# Nanobody recognition of a thioredoxin H-type 2-like protein: a greasy patch with an acidic rim

This site sets two chemical demands at once. The target, a thioredoxin H-type 2-like protein from the PACMAD clade, offers a hydrophobic patch bordered by acidic residues. A binder has to cover the patch with nonpolar side chains and also answer the negative charge at its edge. The binder here is a nanobody, a single antibody domain that makes contact through three loops, CDR1 to CDR3.

Nothing here is measured in a lab: the structures are computed, and each effect is called from a structure prediction model's own score for the interface.

Target sequence: MTDVVMTISTTTDLERELNKSDKLIVLEFMAPWSEPCKVMKEPYRRIARARKDRVNFYTLNVDKFKDLAEEAGVEALPMYVLLKNDDVIDMVVGVRRHELENAIKNNI

Starting nanobody sequence: QVQLQESGGGLVQPGGSLRLSCAASGTIFFFSTLGWYRQAPGKERELVASIRFLDRTKYAESVEGRFTISRDNVKNTLYLQMNSLKPEDTAMYYCRDRFTNSWGQGTQVTVSS

The predicted pose of the binder on its target:
Amino acid sequence: MTDVVMTISTTTDLERELNKSDKLIVLEFMAPWSEPCKVMKEPYRRIARARKDRVNFYTLNVDKFKDLAEEAGVEALPMYVLLKNDDVIDMVVGVRRHELENAIKNNI
Amino acid sequence: QVQLQESGGGLVQPGGSLRLSCAASGTIFFFSTLGWYRQAPGKERELVASIRFLDRTKYAESVEGRFTISRDNVKNTLYLQMNSLKPEDTAMYYCRDRFTNSWGQGTQVTVSS
Repeated sequence: MTDVVMTISTTTDLERELNKSDKLIVLEFMAPWSEPCKVMKEPYRRIARARKDRVNFYTLNVDKFKDLAEEAGVEALPMYVLLKNDDVIDMVVGVRRHELENAIKNNI
Repeated sequence: QVQLQESGGGLVQPGGSLRLSCAASGTIFFFSTLGWYRQAPGKERELVASIRFLDRTKYAESVEGRFTISRDNVKNTLYLQMNSLKPEDTAMYYCRDRFTNSWGQGTQVTVSS
């Protein structure tokens, strides 16, 4: 079974996914060693399964994207970035599942 | 609180070049949609160029090929390189952070012989 959350492995993959449709995009910045990220892993998948028809969900390991993470100023994980029509429209940081759910609901 | 400050405006002859800068504090540039806008006397403020996530850019048709928007996400500085300037480019130029809806105070560009 394919994970409803797609892993972004390269910047080229990210650019391709941003061009793919005009659906809302959620991009998770995470690290496997981060306890808050482990806590959010299943809640994020649950949200993704519930919204897969209207929203595309992605995850990105900051250890594999060090230059990107440095430029982005990622200081706390997990970080969720909501994108629509090539614009970042909201961000949610940390173990804040309800805030993430509300941010998504308000933008679909 | 985001603060934006433009610089680099001035008087230039037609065909000349200028480089505008916008220094920012209190924002995360990388995720922000940033733009240069201009307003000539008696006209509404209009978008000149924008730069979005992953440096994706858009330009007003009237400046495409002549102006280049760029940014330095480490220095939190937005740039507009303006080449082949025309009298119709005369305006007050403003930078904007669209995510925070913040504006700078503007820098005047005047293209005249």

Residues are numbered sequentially along each chain. In the starting model, the binder's F31 (CDR1) and F53 (CDR2) cover much of the greasy patch, including the target's L18, L27, F29, L83 and V88. The binder's F30 (CDR1) sits by the target's L68, E71 and A72, and its F99 (CDR3) lies along the target's V88 to M91. Around the rim, the binder's R52 and R56 (CDR2) pair with the target's D86, while its R98 (CDR3) and T33 (CDR1) engage the target's D87. The baseline is always the best design so far, beginning with this one.

## 1. L54I

Versus the baseline, the L54I variant is probably an equally good binder. L54, in CDR2, rests against the target's L14 and L18. I54 keeps both contacts and adds the target's E15. The likely reason is that the two side chains are equally greasy and similar in size. The baseline is unchanged.

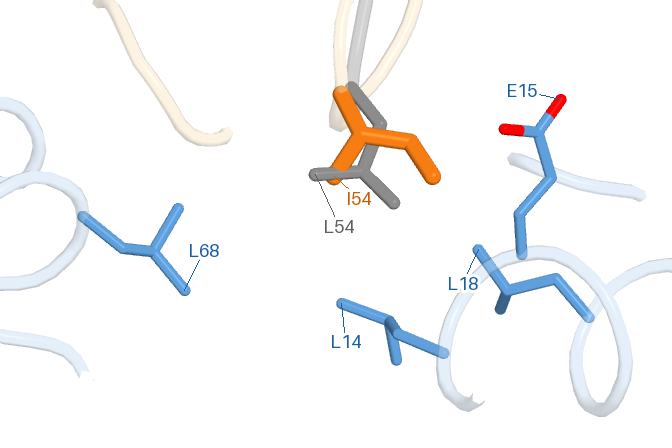
L54I in close-up, with the old side chain gray, the new one orange and the target's L14, E15, L18 and L68 blue. In every panel, a dashed line is a polar contact in that particular model; the text goes by what most predictions agree on, which may be fewer bonds.

## 2. F99D

Taken alone, the F99D variant may well bind the target less tightly than the baseline. F99, in CDR3, lies against the target's V88, I89, D90 and M91. The model places D99 too uncertainly for its contacts to be read. A negative charge probably suits neither the nonpolar residues here nor the nearby D90. F99 stays.

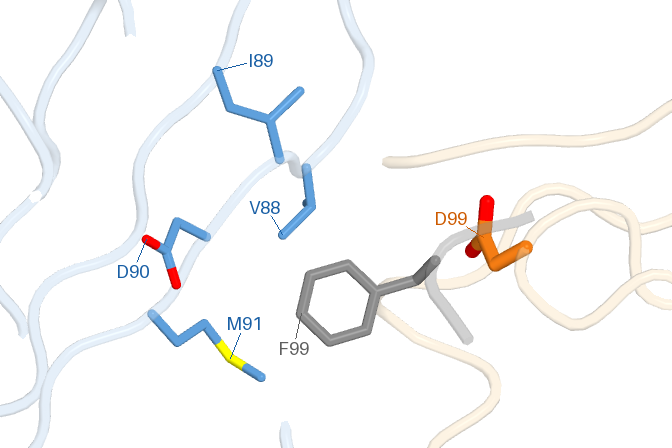
F99D in close-up, with the target's V88, I89, D90 and M91.

## 3. R56E

It is R56E that is being evaluated, and the resulting binder is predicted to be a looser binder of the target than the baseline. R56, in CDR2, forms a salt bridge with the target's D86 and a hydrogen bond to its N19. No dependable position is predicted for E56. The reversed charge would be expected to repel D86. R56 stays.

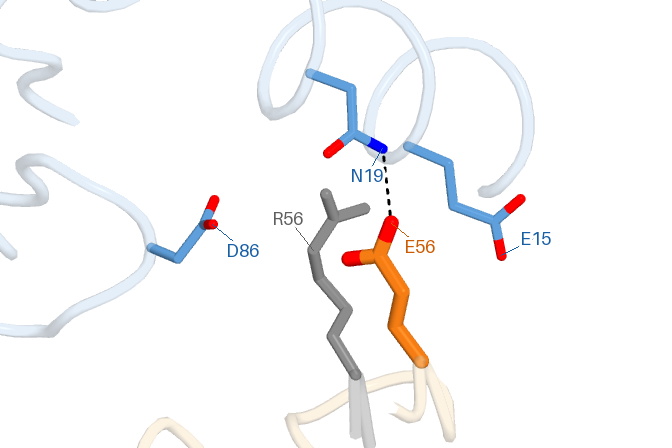
R56E in close-up, with the target's E15, N19 and D86.

## 4. R56D

The modelled interaction between the target and the R56D variant suffers. The baseline still has R56, with its salt bridge to the target's D86 and hydrogen bond to N19. As with the glutamate, the contacts of D56 cannot be read with confidence. Aspartate is shorter but carries the same unfavorable charge, which probably matters most. The baseline is kept.

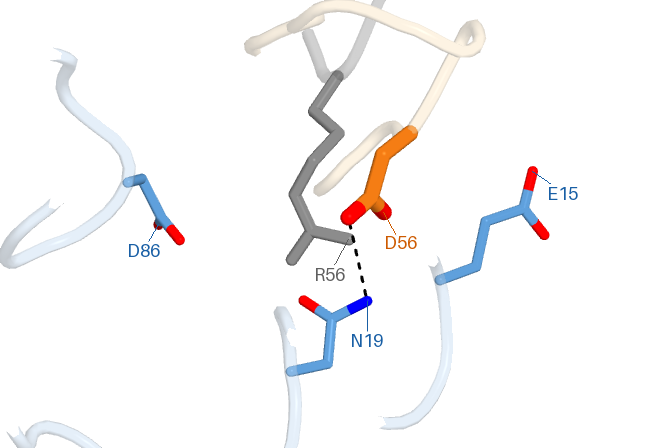
R56D in close-up, with the target's E15, N19 and D86.

## 5. F31S

Logged F31S. Predicted affinity for the target: maintained. F31, in CDR1, covers the target's F29, A72, M79, V81, V88 and M91. S31 gives up all of that and has only a backbone-to-backbone hydrogen bond with the target's E71. Nearby, the binder's F30 and F53 gain backbone hydrogen bonds to E71 and D86 respectively, and its F29 now touches M91. These gains may offset the lost nonpolar contact. F31 remains in the baseline.

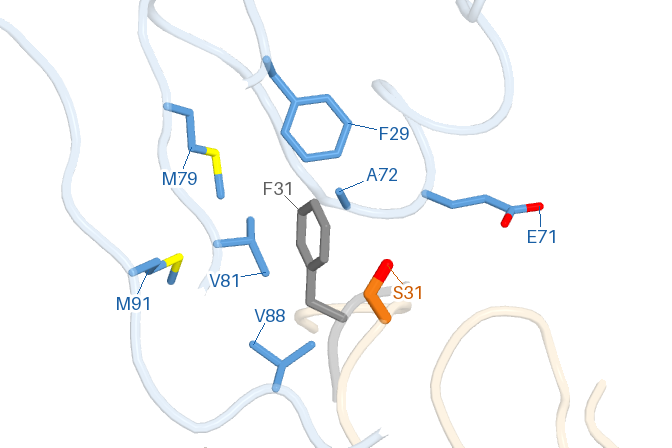
F31S in close-up, with the target's F29, E71, A72, M79, V81, V88 and M91.

## 6. R52I

Computed scoring of R52I against the target places it below the baseline. R52, in CDR2, makes a salt bridge with the target's D86. The replacement has no trustworthy placement in the model. Isoleucine has no charge to offer an acidic residue, which is the probable cost. R52 stays.

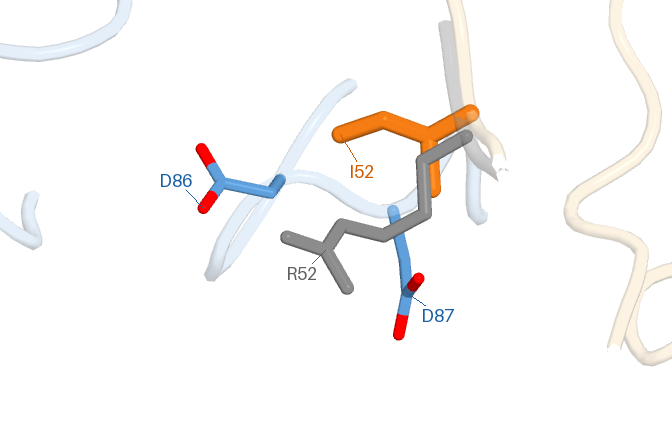
R52I in close-up, with the target's D86 and D87.

## 7. F53R

Versus the baseline, the F53R variant is probably a far weaker binder. F53, in CDR2, sits among the target's L14, L18, L27, L83 and V88. R53 cannot be placed reliably. A charged side chain is a poor match for such nonpolar surroundings, and that likely outweighs any attraction to the acids nearby. F53 stays.

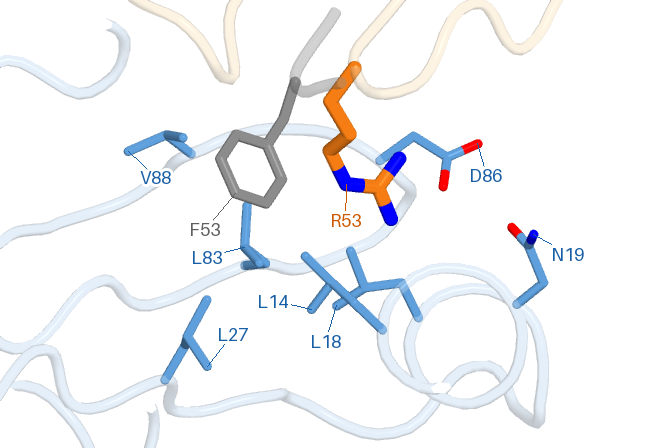
F53R in close-up, with the target's L14, L18, N19, L27, L83, D86 and V88.

## 8. F31L

Taken alone, the F31L variant may well bind the target more tightly than the baseline. F31 touches six target residues; L31 keeps just A72 and V88. Elsewhere, the binder's F53 gains a backbone hydrogen bond with the target's D86, and its R71 gains a salt bridge with E71, though its D55 also comes close to E71, like charge near like. Leucine may suit the spot by staying nonpolar while taking less room than phenylalanine. F31L joins the baseline.

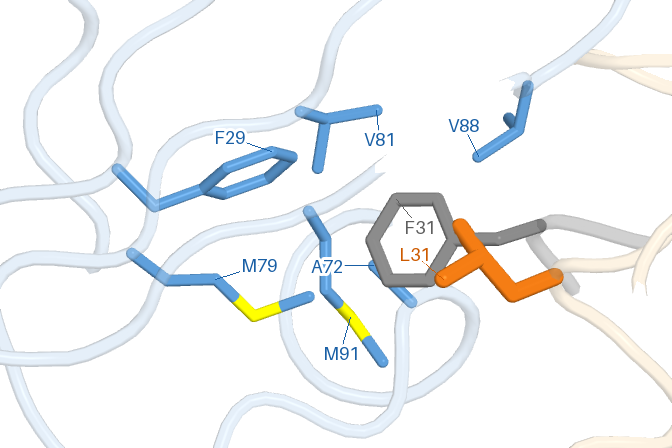
F31L in close-up, with the target's F29, A72, M79, V81, V88 and M91.

## 9. F99N

It is F99N that is being evaluated, and the resulting binder is predicted to be a looser binder of the target than the baseline. F99 lies along the target's V88, I89, D90 and M91. N99 exchanges this for one side-chain hydrogen bond to the backbone of V88. The binder's R71 also loses its salt bridge with E71. A small polar side chain probably cannot replace the aromatic ring's nonpolar contact. F99 stays.

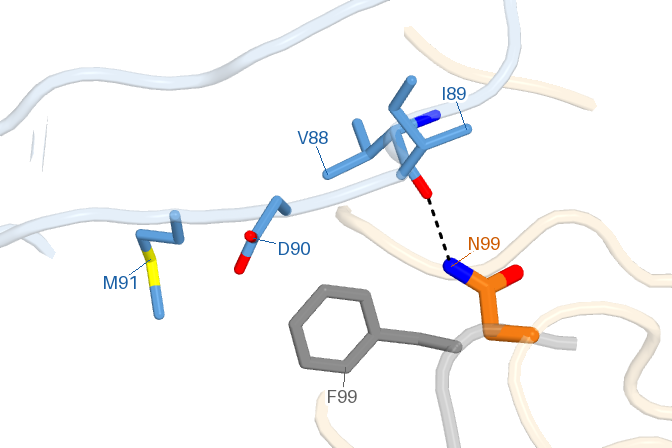
F99N in close-up, with the target's V88, I89, D90 and M91.

## 10. R52N

The modelled interaction between the target and the R52N variant suffers badly. R52 pairs with the target's D86 through a salt bridge. The contacts of N52 are too uncertain to describe. Asparagine is polar but neutral, so the likely loss is again the positive charge facing D86. The baseline is unchanged.

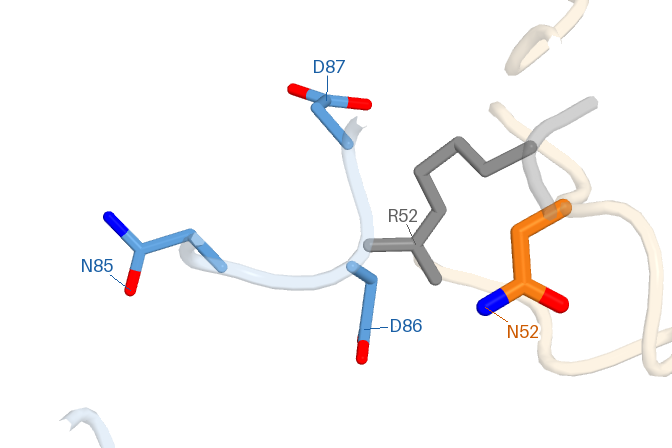
R52N in close-up, with the target's N85, D86 and D87.

## 11. F53Y

Logged F53Y. Predicted affinity for the target: much worsened. F53 now covers the target's L18, L27 and L83, and its backbone hydrogen-bonds with D86. The model does not settle on a position for Y53. The change adds only a hydroxyl, so a polar group among leucines is the probable problem. F53 stays.

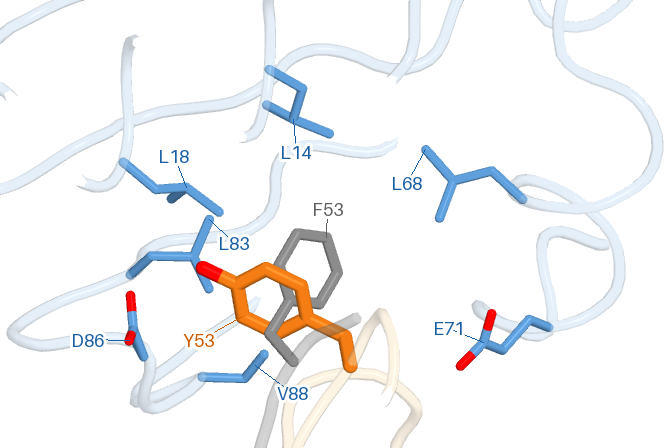
F53Y in close-up, the variant laid onto the earlier design's pose, with the target's L14, L18, L68, E71, L83, D86 and V88.

## 12. R98K

Computed scoring of R98K against the target places it above the baseline. R98, in CDR3, packs against the target's D87 and forms a salt bridge with it. K98 does both as well, as its positive charge allows. The binder's R71 loses its salt bridge with E71, while its D55 is no longer close to that same acid. These contacts do not clearly explain the gain. R98K joins F31L in the baseline.

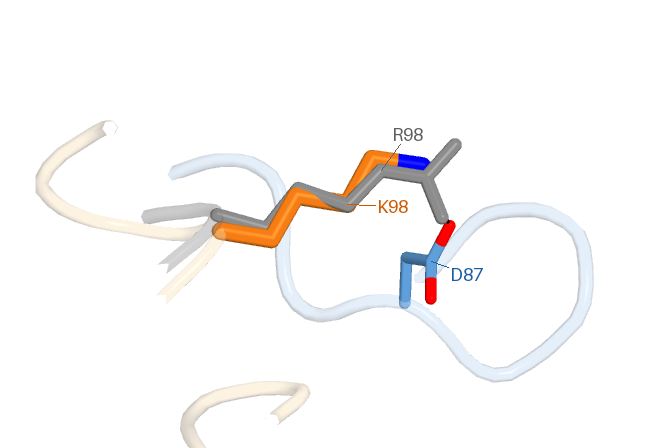
R98K in close-up, with the target's D87.

## 13. R56K

Versus the baseline, the R56K variant is probably the weaker binder. R56 touches the target's L18 and D86, hydrogen-bonds to N19 and forms a salt bridge with D86. K56 keeps the polar contacts but loses L18, and the binder's F53 loses L14. Charge alone therefore seems insufficient; arginine's larger head group may help cover the surface. R56 stays.

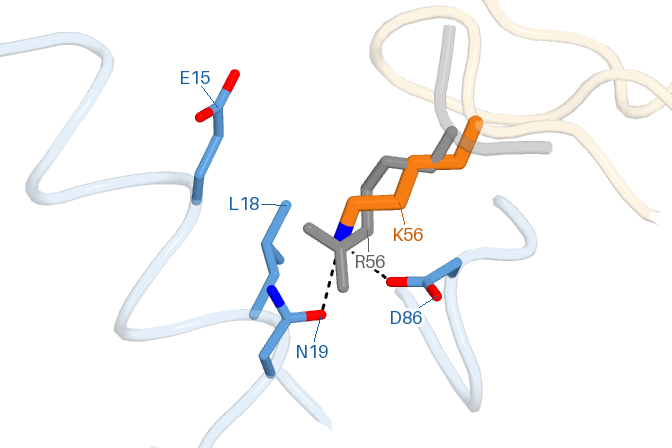
R56K in close-up, with the target's E15, L18, N19 and D86.

## 14. F53W

Taken alone, the F53W variant may well bind the target much less tightly than the baseline. F53 covers the target's L14, L18, L27 and L83, with a backbone hydrogen bond to D86. W53 still reaches all four leucines and hydrogen-bonds to D86, while the binder's L54 loses L18. The contacts hardly account for so large a drop; tryptophan's extra bulk may be poorly accommodated. F53 stays.

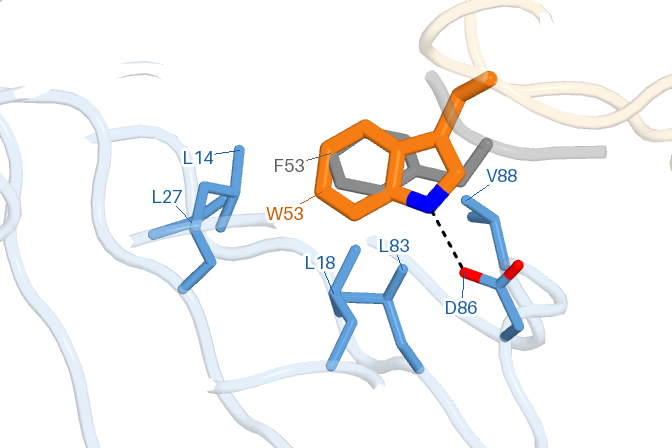
F53W in close-up, with the target's L14, L18, L27, L83, D86 and V88.

## 15. T33V

It is T33V that is being evaluated, and the resulting binder is predicted to be a much looser binder of the target than the baseline. T33, in CDR1, packs against the target's D87 and hydrogen-bonds to it. V33 keeps the packing only, and the binder's K98 no longer packs on D87. Valine is close to threonine in size but lacks the hydroxyl, so the missing hydrogen bond is the likely cause. T33 stays.

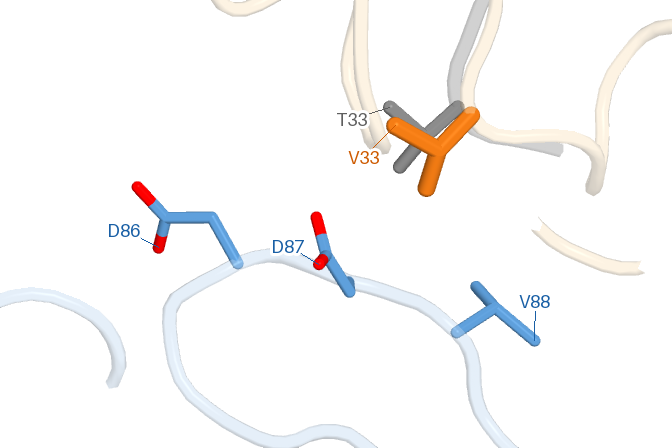
T33V in close-up, with the target's D86, D87 and V88.

## 16. F30G

The modelled interaction between the target and the F30G variant benefits. F30, in CDR1, packs against the target's L68, E71 and A72. G30 has no side chain and is left with only a marginal contact with E71. Its neighbors shift: the binder's F29 picks up A72 and M79, and its L31 gains E71 but loses V88. Removing a bulky ring may give those neighbors room to settle. F30G joins F31L and R98K in the baseline.

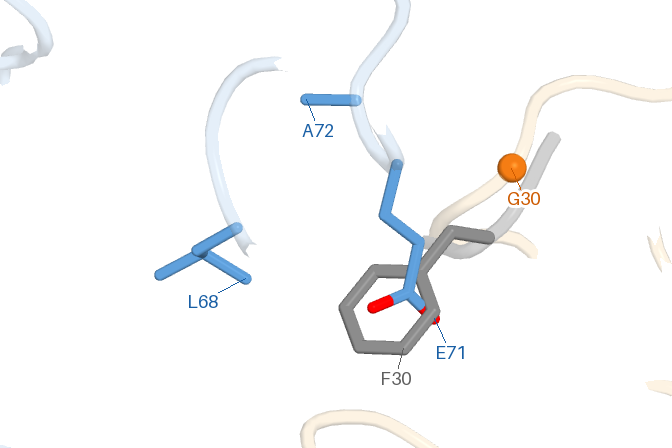
F30G in close-up, with the target's L68, E71 and A72.

## 17. F99Y

Logged F99Y. Predicted affinity for the target: maintained. F99 packs against the target's V88, I89 and D90. Y99 holds V88 and I89 and exchanges D90 for M91, while the binder's T33 loses its packing on D87. Keeping the aromatic ring probably preserves most of what this position offers. The baseline keeps F99.

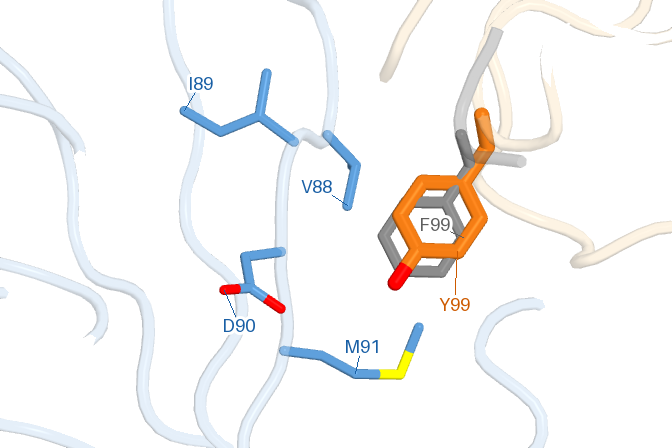
F99Y in close-up, with the target's V88, I89, D90 and M91.

## 18. L31V

Computed scoring of L31V against the target places it far below the baseline. L31 packs against the target's E71 and A72. V31 retains only A72, and the binder's F29 loses A72, M79 and V88, although its I28 gains M91. Valine's shorter side chain may support this part of CDR1 less well. L31 stays.

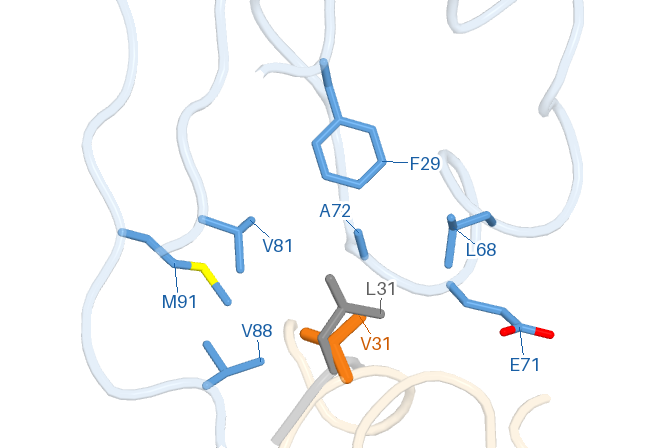
L31V in close-up, with the target's F29, L68, E71, A72, V81, V88 and M91.

## The resulting design

The best design carries F30G, F31L and R98K, and is predicted to bind far better than the starting nanobody. The model is confident of its interface, though whether it binds in reality is unknown.

Final nanobody sequence: QVQLQESGGGLVQPGGSLRLSCAASGTIFGLSTLGWYRQAPGKERELVASIRFLDRTKYAESVEGRFTISRDNVKNTLYLQMNSLKPEDTAMYYCRDKFTNSWGQGTQVTVSS

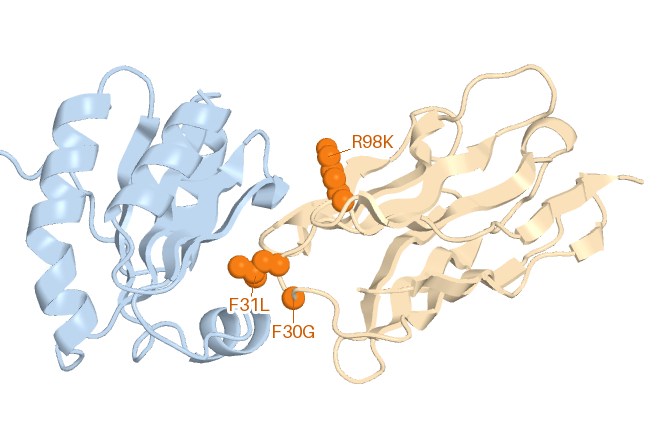
The whole final complex, with the target pale blue, the binder pale orange and the side chains that differ from the start as orange spheres.

## What this target wants from a binder

The predictions favor phenylalanine at binder position 53, over the target's leucines. Arginine, tyrosine and tryptophan all fall far behind, so avoid added charge, polarity or bulk there. Position 54 accepts leucine or isoleucine. Position 99 wants an aromatic ring beside the target's V88 and I89: tyrosine matches phenylalanine, while aspartate and asparagine do worse.

The acidic rim calls for positive charge. Arginine is favored at 52 and 56, facing the target's D86; acids at 56 are best avoided, and even lysine is weaker there. At 98, facing D87, lysine is preferred to arginine, for reasons the contacts leave open. Threonine at 33 also serves D87, and losing its hydrogen bond appears costly.

In CDR1, more contact is not always better. Leucine at 31 outscores phenylalanine, which serine merely equals, and valine falls far below leucine. Glycine at 30 outscores phenylalanine. Both the glycine and the valine were tried only with other replacements already in place, so those preferences may depend on context.